# Shaping a minibinder for a MarR family protein

The target is a protein from Stackebrandtia that belongs to the MarR family of transcriptional regulators. Its site is mostly helical, with a short loop and a mix of hydrophobic and polar side chains.

Target sequence: MNETHTLTWPSFAEHIGRFLENKGMTGAPGRVLGWLLVCQPAHQSAEELATGLQLSRGSVSMAVNSLQVAGAVERIKLPGKRATYYRMKPGFWLNEATSKAQLARQWSRLAEQGITELSQDPDFDAGRLEETRNVYEFLAEHYERIELSWREQNGDPSAT

The starting binder has 64 residues and meets the site with two helices: MSKEQLRSVLRMLEAMEKSKRKEVKELLKKAKSIQEYWNISVQGFFALEGIWFAIEEVKKELAQ

Modelled complex:
């Protein structure tokens, strides 16, 4: 018999959903994301999401779509199954850090190139490009550290 | 980075966060469907989250 004071993964999924709502991921998407972060099994059908979250199938479809567009969730095909299943996209958090780091590095390099190439123009004010370089260099370093910290905390899987 | 440079980065990140937050609010007001509303909300969250983490990292470095 379950005690009301014991956290289960569905109850923790609900907690994640409320956290995301408070941070601006309003409505069903945050609830679906919270569920997919902790659910068992890791893949869920649209019907399982609708039942577990007490959402209409239409709401689940729209919420999952918004998360797919953001790259957080993927649709998968299971052999012998006609139902559509969804799960957290493998490596989403690492892919986010890598993608944002790469884009930030591109911006920082472009800004530095502009500062260098225009330095001899007496009418050139470097201030805006310098701000761009500084911010995007910081962002790039930040996202690169996220990947390194993740590997340190989870160990190197290559040893298995 | 010097502490002066870090404070400049912090001010820019805070301005970016405020500007992005305002942009998301304006886009949400103009959304014409639930799907569009949720797309804006989800993408806005991930954009803001990145800025919030960067702000906290700068604050941590300034505290050293």
């Amino acid at each position: 018999m379950n005690e009301t004071h014991t956290l289960t993964w569905p109850s923790f999924a609900e907690h994640i959903g409320r956290f995301l709502e408070n941070k601006g991921m309003t409505g069903a998407p945050g609830r679906v994301l919270g569920w997919l972060l902790v659910c068992q099994p890791a893949h869920q059908s649209a019907e399982e999401l609708a039942t577990g979250l007490q959402l209409s199938r239409g709401s689940v479809s729209m919420a999952v779509n918004s998360l797919q567009v953001a790259g957080a969730v993927e649709r998968i095909k299971l052999p012998g199954k006609r139902a559509t299943y969804y799960r957290m996209k493998p490596g989403f958090w690492l892919n986010e850090a890598t993608s944002k780091a790469q884009l930030a590095r591109q911006w920082s390099r472009l800004a530095e190139q502009g500062i260098t190439e225009l330095s001899q123009d007496p009418d050139f004010d470097a201030g805006r490009l310098e701000e761009t370089r500084n911010v995007y260099e910081f962002l790039a370093e930040h996202y690169e550290r996220i990947e390194l910290s993740w590997r340190e905390q989870n160990g190197d899987p290559s040893a298995t | 980075m010097s502490k002066e440079q870090l404070r400049s980065v912090l001010r820019m990140l805070e301005a970016m966060e405020k500007s992005k937050r305002k942009e998301v609010k304006e886009l949400l007001k103009k959304a014409k469907s639930i799907q569009e509303y949720w797309n804006i909300s989800v993408q806005g969250f991930f954009a803001l989250e990145g800025i919030w983490f960067a702000i906290e990292e700068v604050k941590k470095e300034l505290a050293q």

All structures and outcomes here are computed, so experiments might show something different. Each design is made from the best one so far, the baseline, and compared with it.

## 1. V9N and W38Y

Should we expect V9N and W38Y to boost binding? No, predicted binding is about the same, so the baseline stays. The binder's Tyr38 keeps most of tryptophan's packing, against the target's Ala28, Pro29, Met62 and Ala63. On the first helix, Asn9 only grazes target Phe138, where valine rested against both it and Asn134.

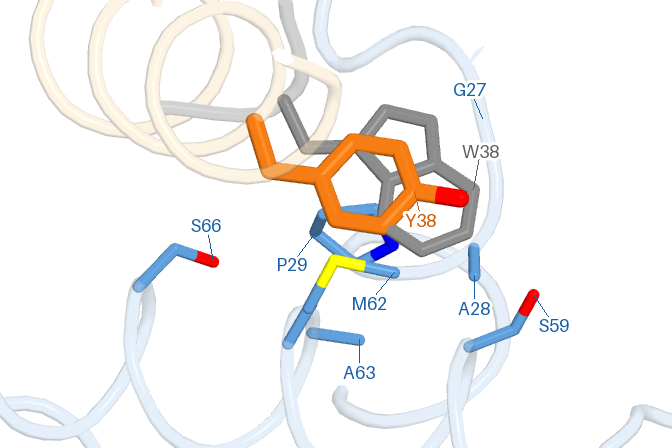
W38Y near target Pro29, Met62 and Ala63, with the old side chain gray, the new one orange and target residues blue. These views use one predicted model apiece and draw its polar contacts as dashes; the description keeps to bonds found in a majority of the models.

## 2. L13F, N39L and A54E

Are L13F, N39L and A54E bad news for binding? Yes, predicted binding suffers badly, and no reliable complex emerges. In the baseline, Leu13 meets target Leu139, Asn39 meets target Ser66, and Ala54 lies near target Phe138 and Leu139. Extra bulk or charge may fit poorly beside that hydrophobic pair, but no substitution is tested alone.

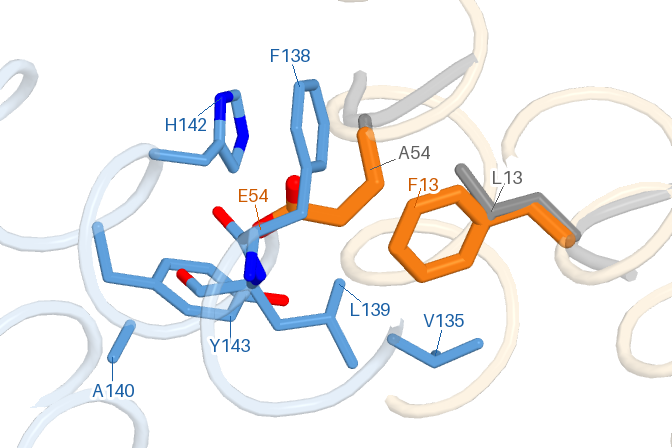
A54E and L13F, overlaid on the baseline pose, near target Phe138, Leu139 and His142.

## 3. I34V, Y37L, F45L and E61L

Is it true that the design with I34V, Y37L, F45L and E61L binds more poorly? Yes, far more poorly in the prediction, which cannot place it with confidence. The binder's Phe45 normally covers target Leu20, Lys23 and Met25, and leucine may be too small for that job. The other substitutions alter residues facing target Met62, Thr26 and Arg145, so the cause remains open.

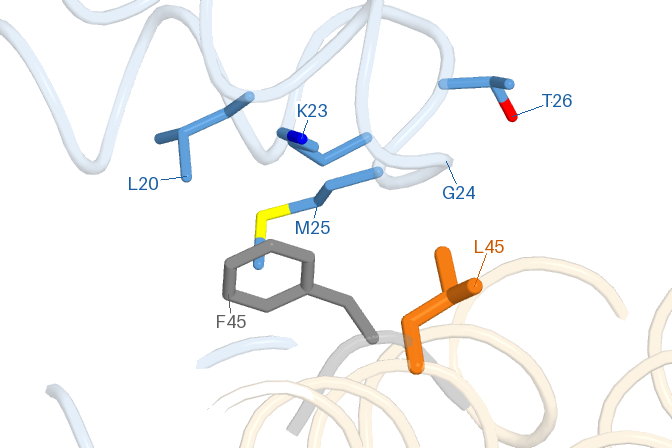
F45L, overlaid on the baseline pose, near target Leu20, Lys23 and Met25.

## 4. V9M, M12L and E57V

Do V9M, M12L and E57V make this a weaker binder? No, modelled binding is essentially unchanged, and none is kept. The binder's Met9 and Leu12 maintain hydrophobic contact around target Val135, while its Val57 meets target Phe138 and His142 as glutamate did. Preserved packing may explain the tie, despite a lost salt bridge between binder Glu61 and target Arg145.

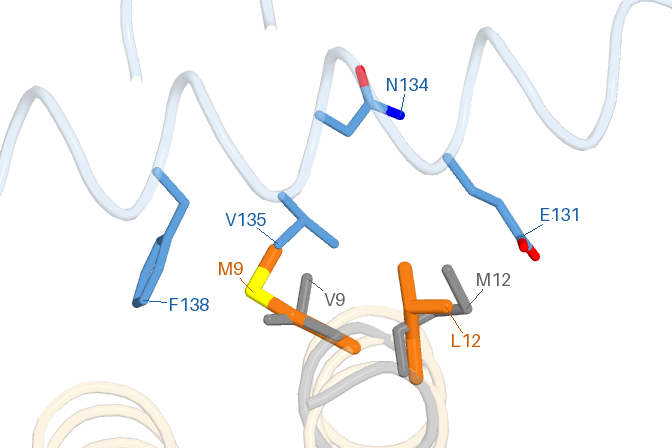
V9M and M12L beside target Glu131, Val135 and Phe138.

## 5. N39A, S41A, F46M and F53M

Should we expect a boost from N39A, S41A, F46M and F53M? No, expect a steep decline, with no dependable binding geometry. In the baseline, Ser41 hydrogen-bonds to the target's backbone at Gly24 and Thr26, and binder Phe46 nestles among target Met25, Ala70, Ala72, Phe92 and Trp93. Losing that hydroxyl and ring is plausibly costly, though the other two substitutions could contribute.

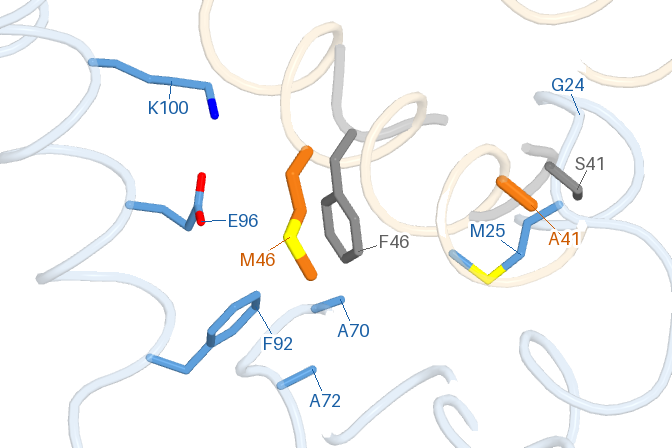
F46M and S41A near target Gly24, Met25, Ala70 and Phe92.

## 6. L28K, I34Q and F53D

Do L28K, I34Q and F53D spell trouble for binding? No, predicted binding rises, and this becomes the baseline. The binder's Lys28 hydrogen-bonds to the backbone of target Gly24, whereas leucine had no lasting contact. Its Asp53 adds a hydrogen bond to target His142, and its Gln34 still leans on target Met62. The new polar contacts probably help, though their shares cannot be separated.

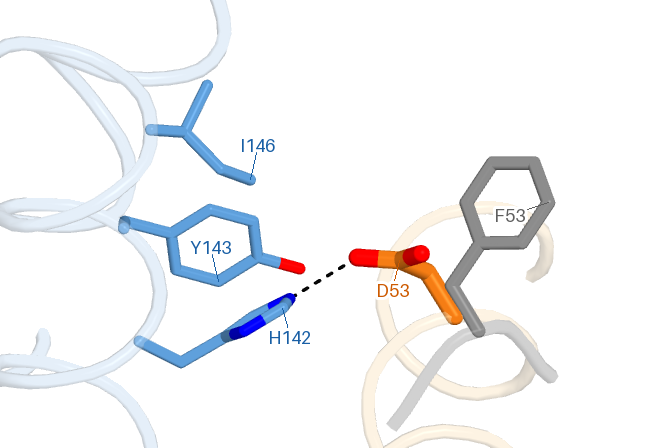
F53D beside target His142, Tyr143 and Ile146.

## 7. V42A, F46Y and E57R

Is it true that V42A, F46Y and E57R weaken binding? Yes, the prediction is far worse and settles on no trustworthy arrangement. The binder's Val42 sits among target Met25, Pro29, Ser66 and Leu67, where alanine could leave a gap. Its Tyr46 would bring a hydroxyl into a hydrophobic pocket, and its Arg57 would turn a salt bridge with target Arg145 into possible repulsion.

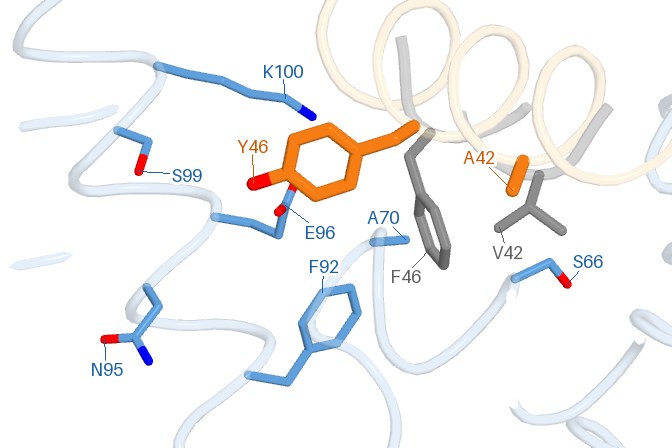
F46Y and V42A, overlaid on the baseline pose, near target Ser66, Ala70 and Phe92.

## 8. K28D, Q34W and E57K

Do K28D, Q34W and E57K make a weaker binder? Yes, a much weaker one is predicted, and its placement is uncertain. The binder's Asp28 probably cannot replace lysine as a hydrogen-bond donor to target Gly24. Its Trp34 adds bulk by target Met62, and its Lys57 again puts positive charge near target Arg145. Any of these could hurt.

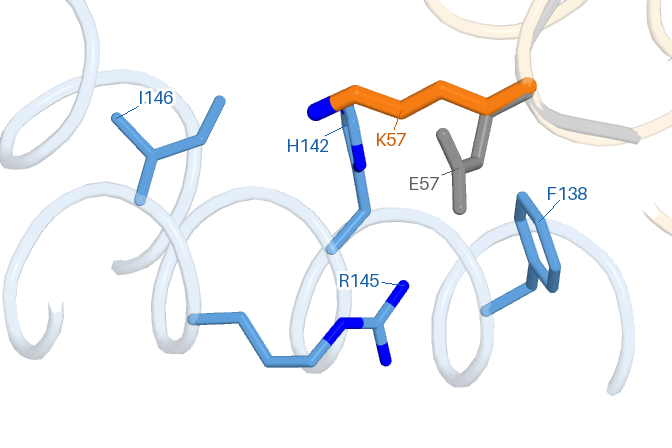
E57K, overlaid on the baseline pose, near target Phe138, His142 and Arg145.

## 9. W38Y and A54G

Should we expect W38Y and A54G to strengthen binding? Yes, a boost is predicted, and both join the baseline. The binder's Tyr38 keeps tryptophan's partners and also reaches target Gly27, while its Gly54 only skims the target. New hydrogen bonds link binder Gln34 and Tyr37 to target Ser59 and Thr26, respectively, although some other contacts disappear. W38Y brought no gain alongside V9N, so the benefit may depend on Gly54 or the surrounding sequence.

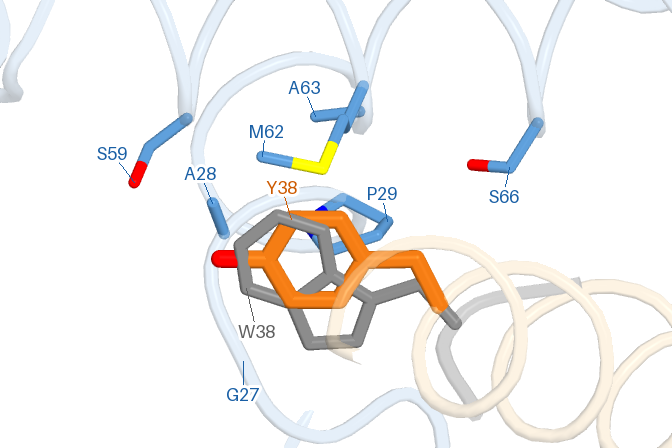
W38Y among target Gly27, Pro29, Ser59 and Met62.

## 10. V9N, N39D, V58A and E61L

Are V9N, N39D, V58A and E61L bad news? No, good news: computed binding rises, and all four carry forward. The binder's Asp39 hydrogen-bonds to target Ser66, which asparagine only brushed. A carboxylate is a good acceptor for a serine hydroxyl, so this may contribute. The binder's Ala58 and Leu61 stay against target Phe138, while its Asn9 loosens valine's packing.

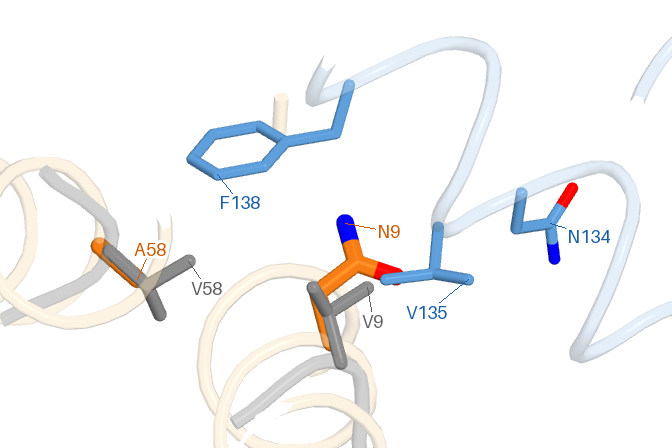
V9N and V58A near target Asn134, Val135 and Phe138.

## 11. M1H, M12H, Q34R and V42I

Is it true that M1H, M12H, Q34R and V42I give poorer binding? Yes, predicted binding falls, and the contacts do not clearly say why. Binder positions 12, 34 and 42 keep their partners, while His1 trades packing against target Phe138 for a hydrogen bond to target Glu141. The binder also loses a backbone hydrogen bond to target Ser66 and a contact with target Ala70.

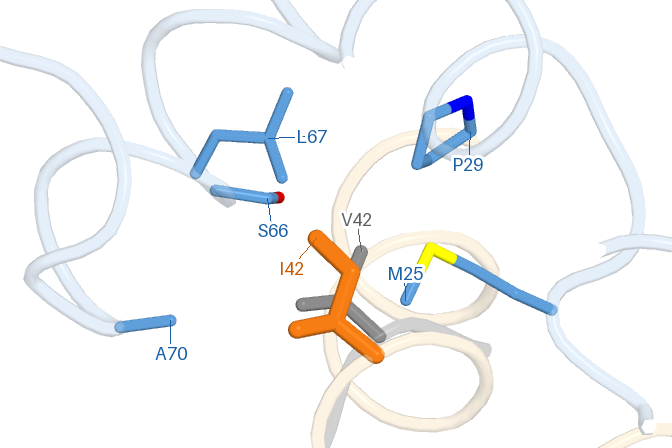
V42I among target Met25, Pro29, Ser66 and Leu67.

## 12. Q35K, Y38V, W52Y and D53S

Do Q35K, Y38V, W52Y and D53S weaken the binder? Yes, modelled binding is far weaker. The binder's Val38 reaches only target Pro29, leaving most of tyrosine's footprint empty. Its Lys35 loses glutamine's hydrogen bonds to target Met62 and Ser66, and its Tyr52 lets go of target Lys23. New hydrogen bonds from binder Ser53 to target His142 apparently cannot compensate.

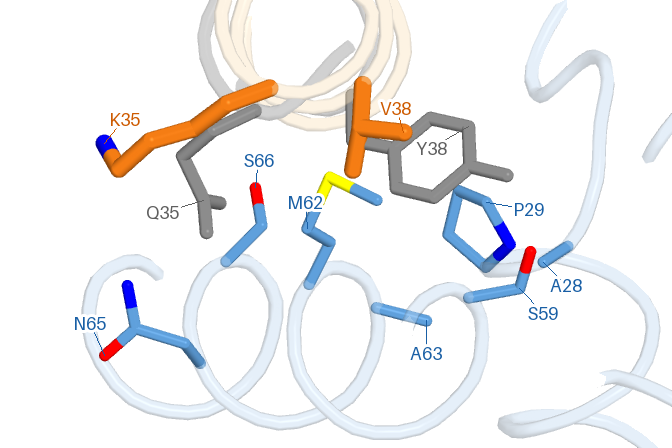
Y38V and Q35K near target Pro29, Met62, Asn65 and Ser66.

## 13. M12K, F46Y and E57F

Should we expect M12K, F46Y and E57F to improve binding? No, expect a large decline, with no convincing docked structure. The binder's Lys12 would put charge by hydrophobic target Val135, and its Phe57 cannot form a salt bridge with target Arg145. F46Y again accompanies a large drop, suggesting, without proving, that its pocket dislikes a hydroxyl.

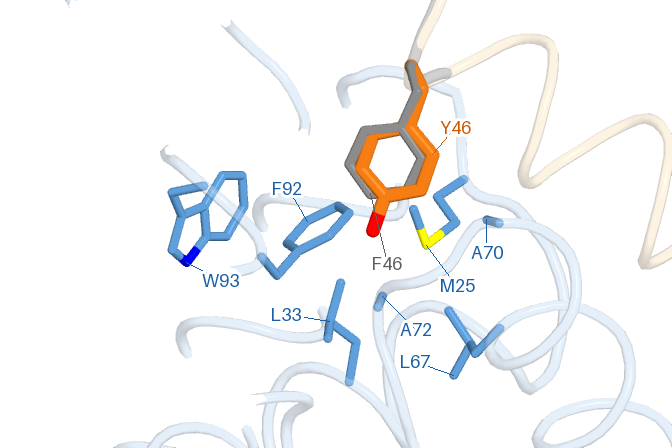
F46Y, overlaid on the baseline pose, near target Met25, Phe92 and Trp93.

## 14. Y38E, F45L, G50S and A58S

Are Y38E, F45L, G50S and A58S bad for binding? Yes, predicted binding suffers greatly. The binder's Glu38 gains a hydrogen bond to the backbone of target Ala63 but gives up most of the ring's packing. Its Leu45 loses target Leu20, its Ser50 swaps a backbone hydrogen bond to target Tyr143 for contact with target Lys100, and its Ser58 hardly meets target Phe138. Reduced hydrophobic coverage is a likely cause.

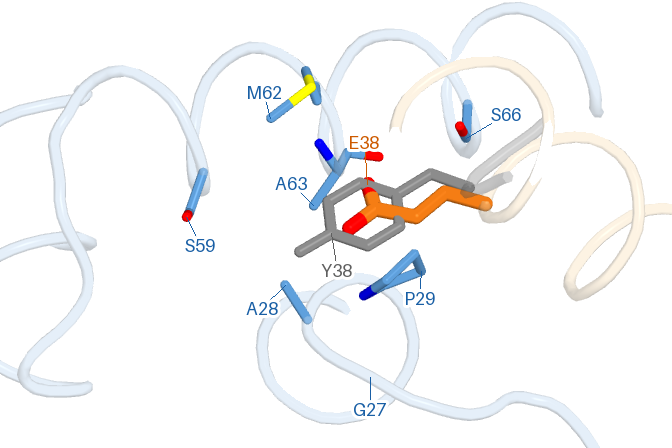
Y38E near target Pro29, Met62 and Ala63.

## 15. Q35I and I51M

Is it true that the design with Q35I and I51M binds less well? Yes, according to the prediction. The binder's Ile35 still rests on target Met62 and Asn65, but loses the hydrogen bonds to the Met62 backbone and target Ser66. Binder position 51 has little contact either way, so the missing glutamine amide is the likelier explanation.

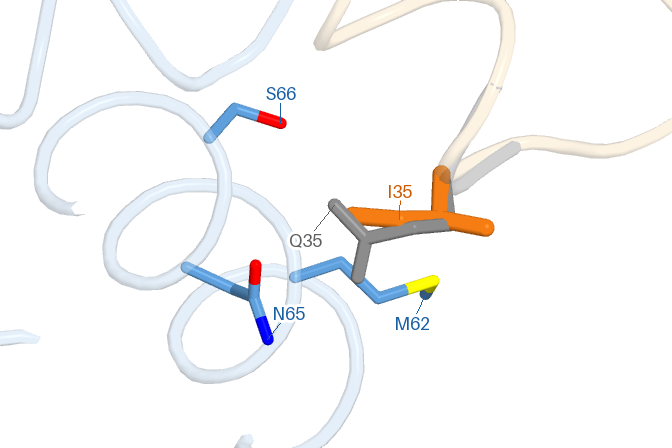
Q35I beside target Met62, Asn65 and Ser66.

## 16. Y38L and E49A

Do Y38L and E49A make this a weaker binder? Yes, computed binding is weaker. The binder's Leu38 keeps only target Pro29 and Met62, suggesting that hydrophobicity alone cannot replace a broad ring. Its Ala49 also gives up a salt bridge with target Lys100, so either loss could matter.

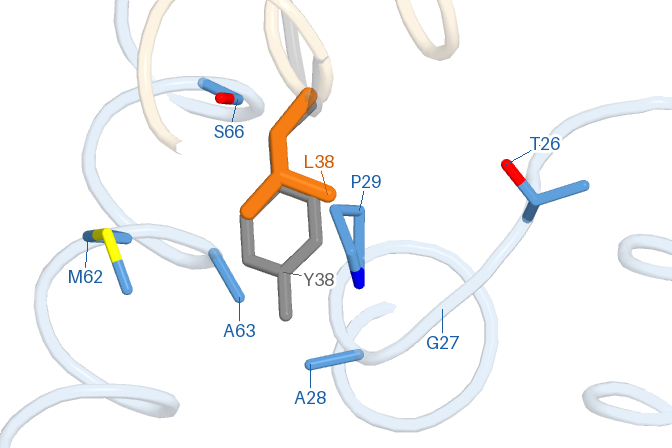
Y38L near target Ala28, Pro29 and Met62.

## 17. M1W, Y38T and I51Y

Should we expect M1W, Y38T and I51Y to boost binding? No, a decline is predicted. The binder's Thr38 retains only target Pro29, and its Tyr51 merely grazes target Tyr136. Its Trp1 spreads across target Asn134, Glu137, Phe138 and Glu141, but this added contact at the chain's end seems insufficient to offset the losses.

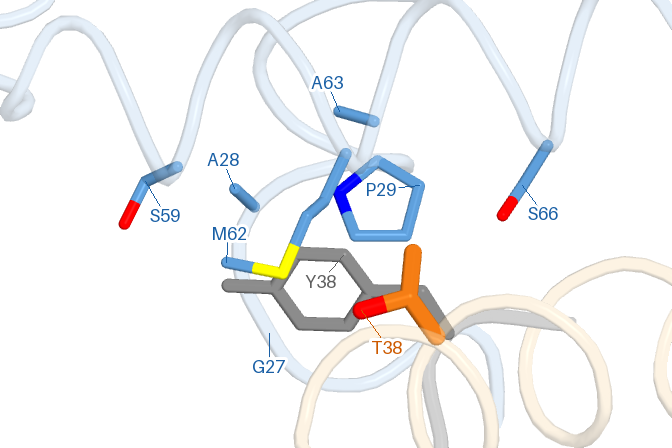
Y38T near target Pro29, Ser59 and Met62.

## What this target wants

The best design is design 10, predicted to bind far better than the start, with a confidently modelled interface. It carries V9N, L28K, I34Q, W38Y, N39D, F53D, A54G, V58A and E61L.

Final sequence: MSKEQLRSNLRMLEAMEKSKRKEVKELKKKAKSQQEYYDISVQGFFALEGIWDGIEEAKKLLAQ

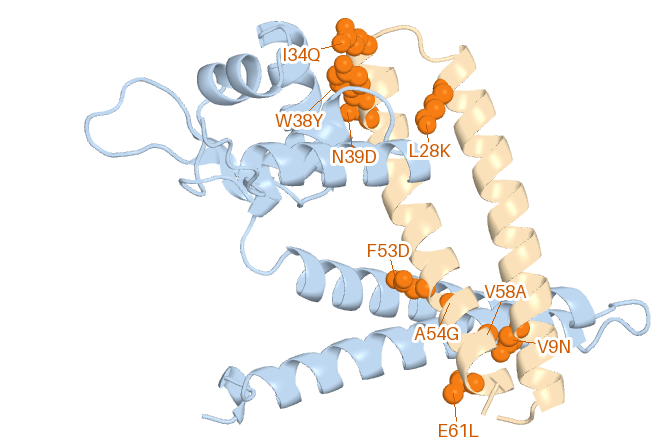
The final complex, with the target pale blue, the binder pale orange and side chains that differ from the start as orange spheres.

Because substitutions always come in groups, preferences at single positions are inferences. The predictions favor a hydrophobic ridge on the binder's second helix: an aromatic ring at 38 against target Pro29 and Met62, valine at 42, and phenylalanines at 45 and 46 around target Met25. On the first helix, Met12, Leu13 and Met16 supply nonpolar cover for target Val135.

Around that core, the predictions favor matched polar partners. The binder's Lys28, Tyr37 and Ser41 hydrogen-bond to the target's loop, and its Gln34, Gln35 and Asp39 to the target helix bearing Ser59 and Ser66. Its Glu49 and Glu57 pair with target Lys100 and Arg145, although valine is tolerated at 57 in an earlier design.

They disfavor nonaromatic residues at binder position 38, smaller side chains at 42 or 45, replacing Phe46 or Gln35, and positive charge at 57.